# Tuning an antibody against a bacterial YozE domain

A phenylalanine sits in a loop between charge-rich helices, marking a site on our target, a bacterial YozE SAM-like domain-containing protein. The binder is an antibody Fv. All structures here are model-generated, and their binding effects are predicted rather than measured.

Target: MNFYEWMIGKYYGKDTPRGDLAGDMKHEEEGFPKDGDRQRILDYLDGMFACDECIALFKRCWRDYEKAVPDEGK

Starting antibody: VH: EVQLVESGGGLVQPGGSLRLSCAASGFSIDDDDMHWVRQAPGKGLEWVAYIDPFFSRTSYADSVKGRFTISADTSKNTAYLQMNSLRAEDTAVYYCARLTFVETETGIYKKMYWGQGTLVTVSS VL: DIQMTQSPSSLSASVGDRVTITCRASQSIYNALAWYQQKPGKAPKLLIYSASNLESGVPSRFSGSRSGTDFTLTISSLQPEDFATYYCQQMLNPRQLTFGQGTKVEIK

In silico complex, binder last:
């Protein structure tokens, strides 16, 4: 499960900052980089002129995603 | 427990150099912006420098541009302030400060938390 | 550049007084303003964040408010431990923070 799917499944439609981020991600669905690369998503957000609050929120969401959906071993 | 511990202050002659360290614990400096803020004896607070380690972005007050360099070593969770070409007017207590975002149900808010400071004295 | 004009530079007050301190921003900063208390030899202590939110562990006699670009810190009933210097800080541009000049609150 990639970060996009995890965010949408967990937060889309909630009246919270994370719900707002998930909503924004869904509006950009075809343009949003869904490949799970943290740096690529950050470069995308930076290129979209995301505010500092949005960047900070993404960093926290990514940390929680890694805990909830850890990489498999070999 | 979140802590910021500054070190490296001391007495230095004009034209000299000094490196300050800010050891962070209880959070990753990758997640937050780090600042240096100074206070000359009997004076107000003056912002000095900023680093976002994640994007490798820095910014400086005009009074220190070209003389001071802020940096971070994320493997040591430590920020640094390299101070060169020191002047008497650089004499101050130097605070390390963490600018963080607190997430609530209704919003995201900026807060700044401070270390205890380290004294730099520039005198002949 | 966002300039913060803090007033007064000092005031004298008695225990139990209501004290107000103001900061004016040179442009809109929305609610991106913090208030700090500083005692001699100590680091600044956060009182109010985002213009009006009370920091955890700060007594409820402290409050903050905003009207446009004007921000006010109020101490409803001054206590002996409140004699200190107070600073406002804009946090809209985290890459170039600016502080008010400070307000020293002294015992009358």
């Amino acid at each position: 499960m990639n970060f996009y799917e995890w965010m949408i499944g967990k937060y889309y439609g909630k009246d919270t900052p994370r719900g707002d981020l998930a909503g924004d991600m869904k509006h950009e669905e075809e343009g949003f980089p869904k490949d799970g690369d943290r740096q690529r998503i950050l470069d995308y957000l930076d290129g979209m002129f995301a505010c500092d609050e949005c960047i900070a929120l993404f960093k926290r969401c990514w940390r929680d995603y890694e805990k909830a959906v850890p990489d498999e071993g070999k | 427990e979140v802590q910021l511990v500054e070190s490296g202050g001391g007495l230095v002659q004009p034209g000299g150099s000094l490196r300050l360290s800010c050891a962070a614990s209880g959070f990753s400096i990758d997640d937050d912006d780090m600042h240096w803020v100074r206070q000359a004896p009997g004076k107000g607070l003056e912002w000095v420098a900023y680093i976002d380690p994640f994007f490798s972005r820095t910014s400086y007050a005009d009074s220190v541009k070209g003389r001071f360099t802020i940096s971070a070593d994320t493997s040591k969770n430590t920020a640094y302030l390299q101070m060169n070409s020191l002047r008497a007017e650089d004499t101050a207590v130097y605070y390390c400060a963490r600018l963080t975002f607190v997430e609530t149900e209704t919003g995201i808010y900026k807060k700044m938390y401070w270390g205890q400071g380290t004294l730099v004295t520039v005198s002949s | 550049d966002i300039q913060m004009t803090q007033s007064p530079s000092s005031l004298s007050a008695s225990v139990g007084d209501r004290v107000t301190i103001t900061c004016r921003a040179s442009q809109s900063i929305y609610n991106a303003l913090a208030w700090y208390q500083q005692k001699p030899g100590k680091a600044p202590k956060l009182l109010i964040y985002s213009a009006s939110n009370l920091e955890s562990g700060v007594p409820s006699r402290f409050s903050g408010s905003r009207s446009g670009t004007d921000f006010t810190l109020t101490i409803s009933s001054l206590q002996p431990e409140d004699f200190a210097t107070y600073y406002c800080q804009q946090m809209l541009n985290p890459r170039q923070l600016t502080f008010g000049q400070g307000t020293k609150v002294e015992i009358k």

Numbering runs sequentially along each chain. Each design is compared with the parent sequence, meaning the best so far.

## Design 1

Q: Would heavy-chain Ser28 to Glu, Asp31 to Thr and Phe55 to Tyr make a stronger or weaker candidate?

A: Weaker, by prediction, so the parent stays. Neither antibody can be placed reliably on the target, leaving no contacts to explain these CDR-H1 and CDR-H2 mutations.

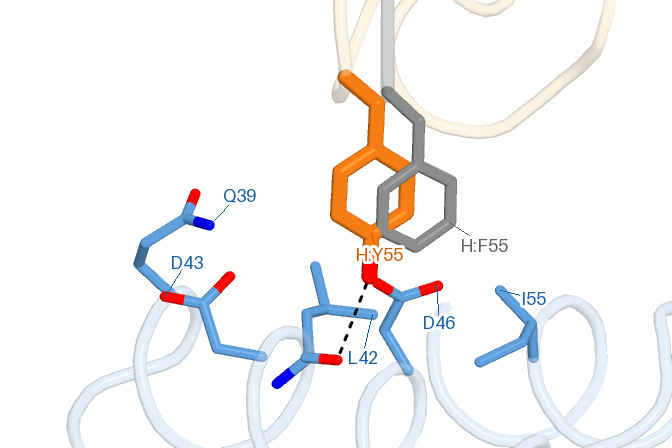
Heavy-chain Phe55 to Tyr near target Leu42 and Asp46, with the old side chain gray, the new one orange and target residues blue. In every panel, a dashed line is a polar contact in that particular model; the discussion ignores those that don't recur across predictions.

## Design 2

Q: Might light-chain Asn93 to Arg and Arg95 to Pro make binding poorer?

A: No; it should improve, and both mutations carry forward. The complex now has a definite arrangement, with CDR-L3's Arg93 grazing target Asp52 and Pro95 making no consistent contact. Proline may stiffen the loop, but neither mutation is tested alone.

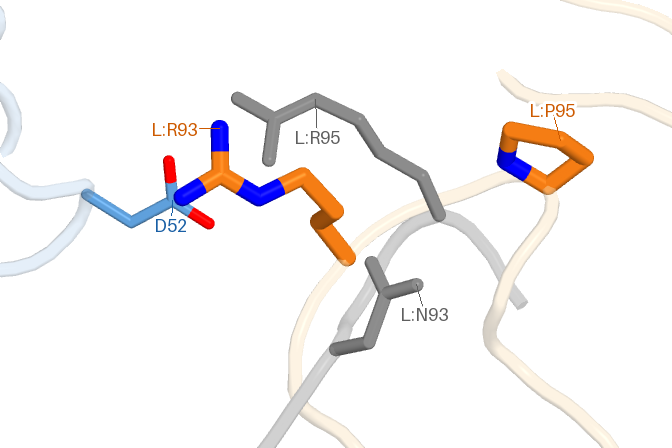
Light-chain Asn93 to Arg and Arg95 to Pro, with target Asp52.

## Design 3

Q: Would heavy-chain Phe54 to Asp be a gain or a loss?

A: Neither, in the model, so the parent stays. In CDR-H2, phenylalanine rests against target Arg38 and Lys59. Aspartate forms salt bridges with both, adding a backbone hydrogen bond to target Gln39 and packing against Leu42. These may only repay the cost of losing the ring and stripping water from a charge.

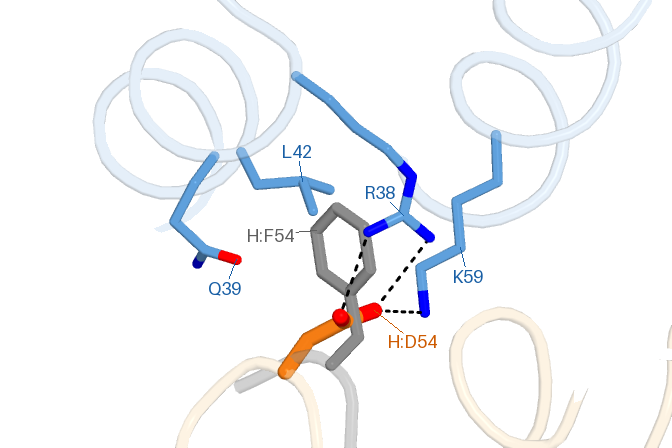
Heavy-chain Phe54 to Asp near target Arg38 and Lys59, with the old binder overlaid on the new complex.

## Design 4

Q: What's the verdict on light-chain Pro94 to Val?

A: Favourable: predicted binding improves, and Val94 is kept. Proline has no lasting contact, whereas valine nestles against target Asp52 and makes a backbone hydrogen bond to it. Valine has the backbone NH that proline lacks, which may explain the gain. Elsewhere, heavy-chain Asp33 gains a salt bridge to target Lys59, while heavy-chain Phe54 and Arg57 settle against target Trp62 and Leu42, respectively.

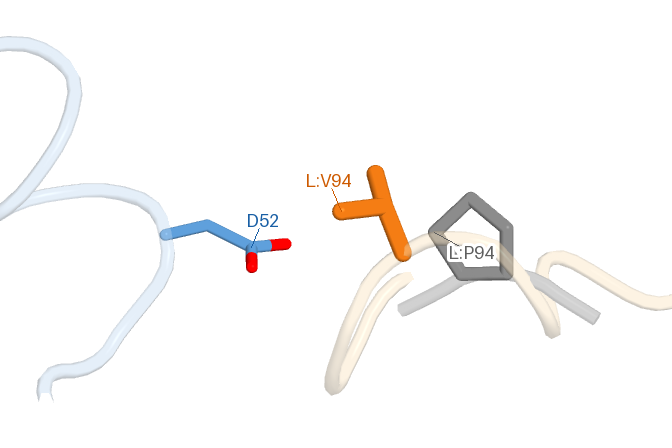
Light-chain Pro94 to Val beside target Asp52, with the old binder overlaid on the new complex.

## Design 5

Q: Would heavy-chain Glu103 to Gln be worth keeping?

A: No, predicted binding declines sharply. This CDR-H3 glutamate lies against target Arg18 and Leu57 and forms a salt bridge with the arginine. With glutamine, the antibody has no reliable placement. Since glutamine is similar in size but neutral, the charge is probably what matters.

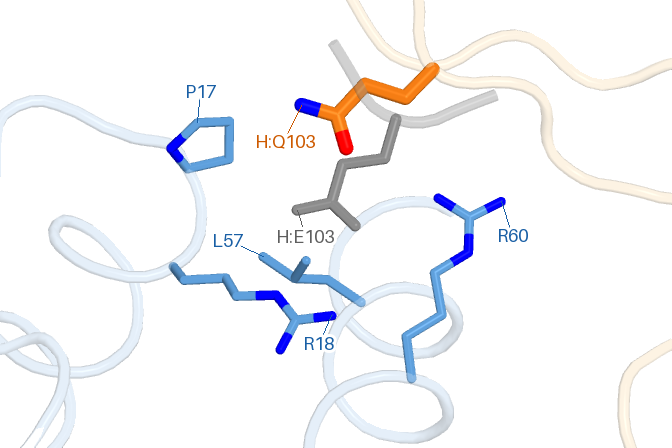
Heavy-chain Glu103 to Gln, with target Arg18, Leu57 and Arg60.

## Design 6

Q: Should I prioritize heavy-chain Phe54 to Asp, Phe55 to Tyr and Gly107 to Ala?

A: Yes; expected binding rises, and all three join the parent sequence. Asp54 trades aromatic packing for salt bridges with target Arg38 and Lys59. Phe55 touches a broad patch including target Leu42, Ile55 and Phe58, while Tyr55 concentrates on Leu42, hydrogen-bonding to its backbone. Ala107, like glycine, only brushes target Pro17.

The gain comes despite lost contacts at heavy-chain Asp33, Arg57 and Ile108. Asp54 alone is neutral in an earlier parent, so credit belongs to the combination.

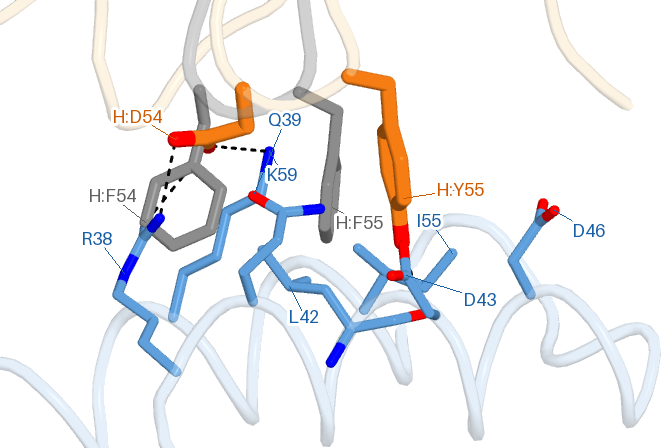
Heavy-chain Phe54 to Asp and Phe55 to Tyr near target Arg38, Leu42 and Lys59, with the old binder overlaid on the new complex.

## Design 7

Q: Would heavy-chain Asp54 to Asn and Ala107 to Val, plus light-chain Arg93 to Pro, give a stronger or weaker candidate?

A: Much weaker, the prediction says, so none is kept. Asn54 replaces the salt bridges with hydrogen bonds to target Arg38 and Gln39, and Val107 still just skims target Pro17. Pro93 loses arginine's hydrogen bonds to the backbone of target Phe49 and Ala50. Heavy-chain Lys110 and light-chain Val94 also release target Asp52, so the damage may have several sources.

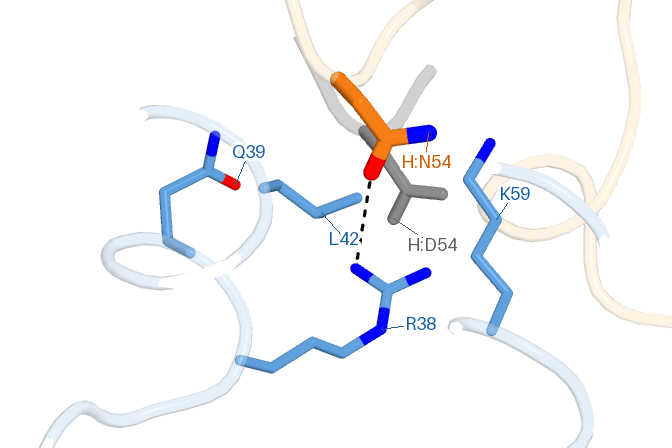
Heavy-chain Asp54 to Asn, with target Arg38, Gln39 and Lys59.

## Design 8

Q: Might heavy-chain Phe101 to Lys and Glu103 to Gln, with light-chain Val94 to Ser, bind more poorly?

A: Yes, far poorer binding is expected, and the parent stays. In the parent, Phe101 lies across target Asp52, Glu53 and Ala56, Glu103 pairs with target Arg18, and Val94 holds target Asp52. The variant yields no dependable complex. Gln103 alone already has that effect, so the other mutations cannot be judged.

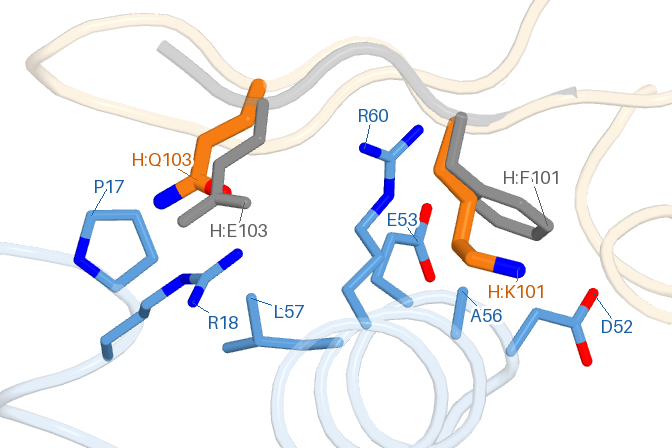
Heavy-chain Phe101 to Lys and Glu103 to Gln near target Arg18, Glu53 and Ala56, with the variant overlaid on the parent complex.

## Design 9

Q: Would heavy-chain Ile108 to Val be a gain or a loss?

A: A predicted gain, and Val108 carries forward. Isoleucine in this CDR-H3 position sits against target Glu53 and Leu57. Valine keeps both and adds target Pro17. Being one carbon smaller, it may let the loop seat more snugly.

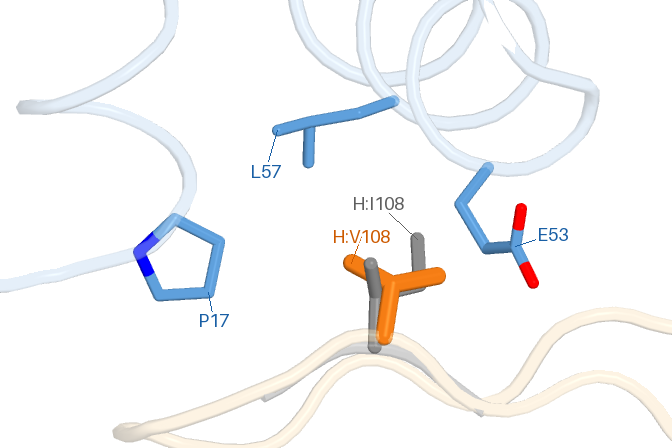
Heavy-chain Ile108 to Val among target Pro17, Glu53 and Leu57.

## Design 10

Q: What's the verdict on heavy-chain Thr100 to Gln?

A: Neutral. Modelled binding is about the same, so threonine stays. Neither residue consistently reaches the target from this CDR-H3 position, which probably explains the indifference.

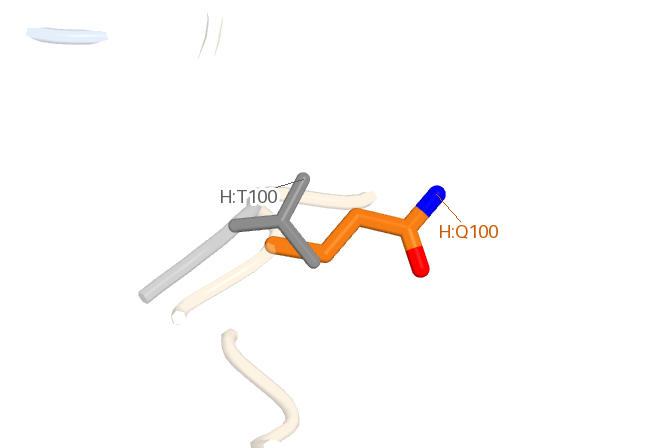
Heavy-chain Thr100 to Gln, with no target residue close enough to draw.

## Design 11

Q: If heavy-chain Glu105 to Pro were adopted, would it be worth keeping?

A: Not especially; predicted binding barely changes, and the parent stays. Both residues only graze the target from Asp15 to Pro17. Heavy-chain Glu103 stops packing against target Arg60, apparently at little cost.

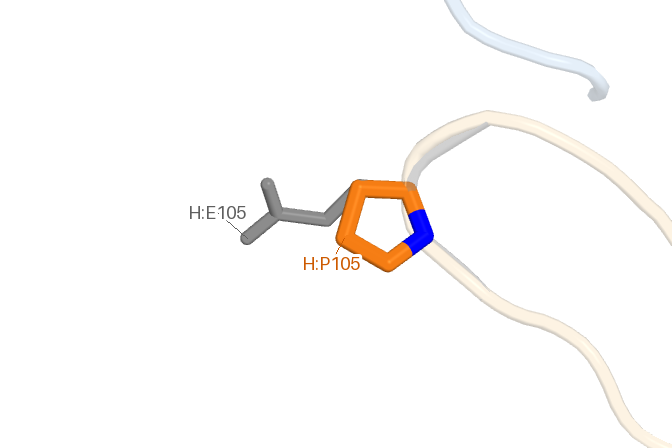
Heavy-chain Glu105 to Pro, with no target residue within drawing range.

## Design 12

Q: Should I prioritize light-chain Gln96 to Gly?

A: No, leave it out; computed binding falls. Neither residue holds the target directly, yet light-chain Arg93 loses its hydrogen bonds to target Phe49 and Ala50. Flexible glycine may loosen CDR-L3. Heavy-chain Glu103 also loses its packing with target Arg60, though design 11 tolerates that.

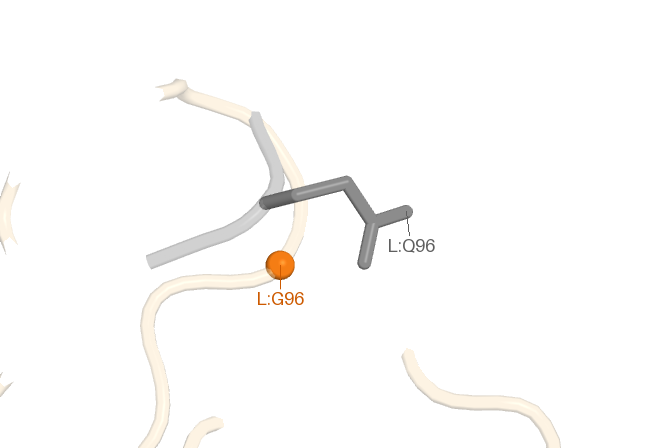
Light-chain Gln96 to Gly, with no target residue near enough to show.

## Design 13

Q: Would heavy-chain Tyr55 to His make a stronger or weaker candidate?

A: Neither; it is predicted to be equivalent, and tyrosine stays. Histidine keeps a ring against target Leu42 but lacks the hydrogen bond to its backbone, suggesting that this bond is dispensable.

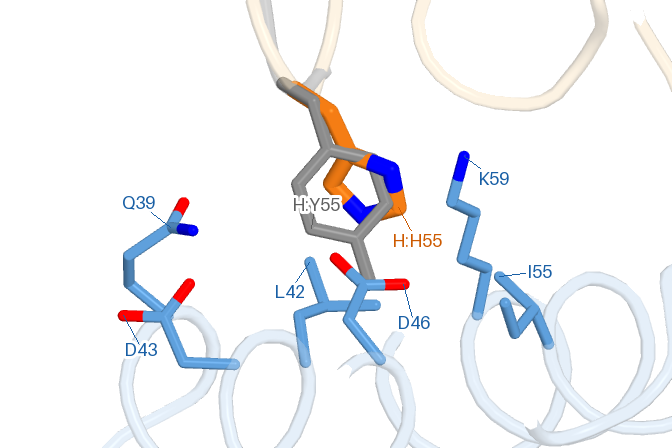
Heavy-chain Tyr55 to His, with target Leu42, Asp46 and Ile55.

## Design 14

Q: Might light-chain Pro95 to Ser be expected to weaken binding?

A: No; modelled binding is similar, and the parent stays. Neither residue maintains a target contact, so proline's rigidity seems unnecessary in this parent. Heavy-chain Tyr55 loses its hydrogen bond to target Leu42, again without evident cost.

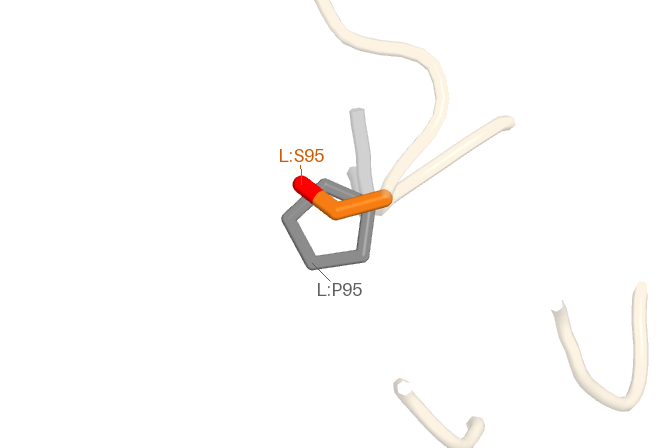
Light-chain Pro95 to Ser, with no target residue close enough to appear.

## Design 15

Q: Would heavy-chain Ser56 to Asp and Glu105 to Pro, plus light-chain Met91 to Asp, be a gain or a loss?

A: Neither one, by prediction, so none carries forward. Position 56 still has no lasting contact, position 105 remains peripheral, and Asp91 gains only a glancing touch with target Asp52. As in design 11, heavy-chain Glu103 loses its packing against target Arg60.

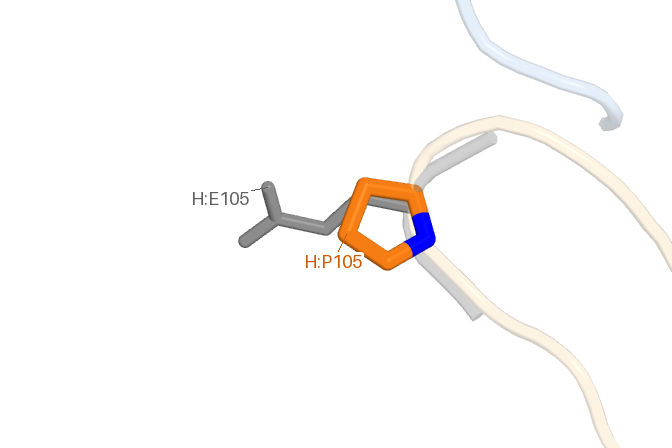
Heavy-chain Glu105 to Pro, with the target too distant to draw.

## Design 16

Q: What's the verdict on heavy-chain Phe101 to Leu, Val102 to Leu and Ala107 to Val?

A: Strongly unfavourable, with much weaker predicted binding, so the parent stays. The variant cannot be placed with confidence. In the parent, Val102 and Ala107 merely brush target Arg60 and Pro17, whereas Phe101 covers target Asp52, Glu53 and Ala56 and makes a backbone hydrogen bond to Arg60. Losing that flat ring is a plausible cause, although the larger residues at 102 and 107 could also crowd the loop.

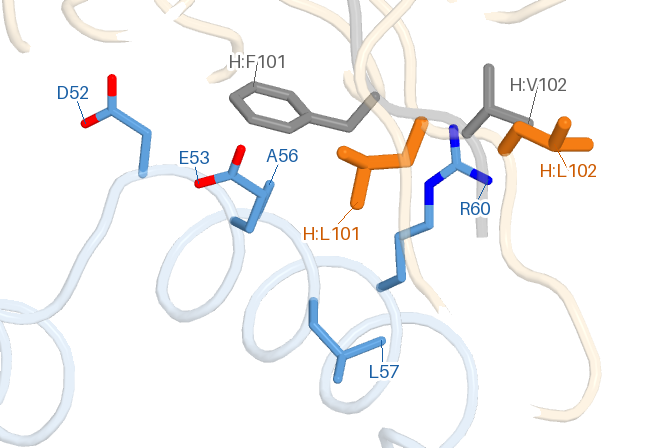
Heavy-chain Phe101 to Leu and Val102 to Leu, with target Glu53, Ala56 and Arg60.

## What this target wants

Design 9 is the overall best, predicted to bind far better than the start, with moderate confidence in its interface. It carries the new heavy-chain Asp54, Tyr55, Ala107 and Val108, and light-chain Arg93, Val94 and Pro95.

Final antibody: VH: EVQLVESGGGLVQPGGSLRLSCAASGFSIDDDDMHWVRQAPGKGLEWVAYIDPDYSRTSYADSVKGRFTISADTSKNTAYLQMNSLRAEDTAVYYCARLTFVETETAVYKKMYWGQGTLVTVSS VL: DIQMTQSPSSLSASVGDRVTITCRASQSIYNALAWYQQKPGKAPKLLIYSASNLESGVPSRFSGSRSGTDFTLTISSLQPEDFATYYCQQMLRVPQLTFGQGTKVEIK

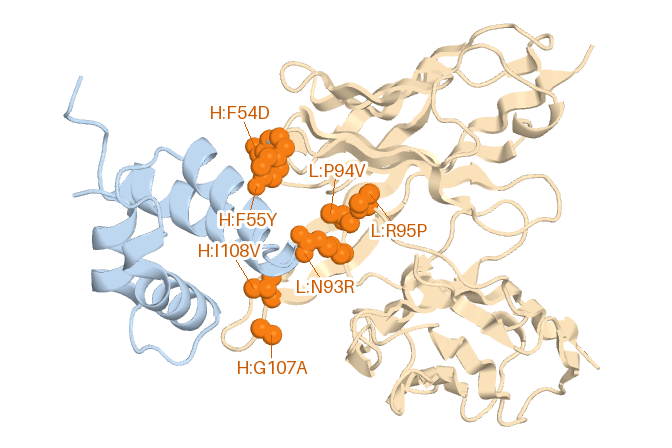
The final complex, with the target pale blue, the binder pale orange and side chains that differ from the start as orange spheres.

The predictions favour matched charges. Heavy-chain Glu103 pairs with target Arg18 and Arg60, and has the clearest evidence of needing its charge. Heavy-chain Asp54 meets target Arg38 and Lys59, while heavy-chain Asp52 and Asp31 meet target Lys59 and Arg63, respectively. In return, target Asp46 and Asp52 take heavy-chain Arg57 and Lys110.

They also favour well-fitted packing from heavy-chain residues: a compact valine at 108, a ring such as tyrosine or histidine at 55, and probably phenylalanine at 101. Light-chain Arg93 holds the target's Phe49 loop, and light-chain Val94 supplies a backbone hydrogen bond to target Asp52.

Heavy-chain positions 56, 100 and 105 and light-chain position 91 tolerate the mutations tried. The predictions argue against neutralizing heavy-chain Glu103, putting glycine at light-chain 96, or otherwise disturbing CDR-L3's hold on the target.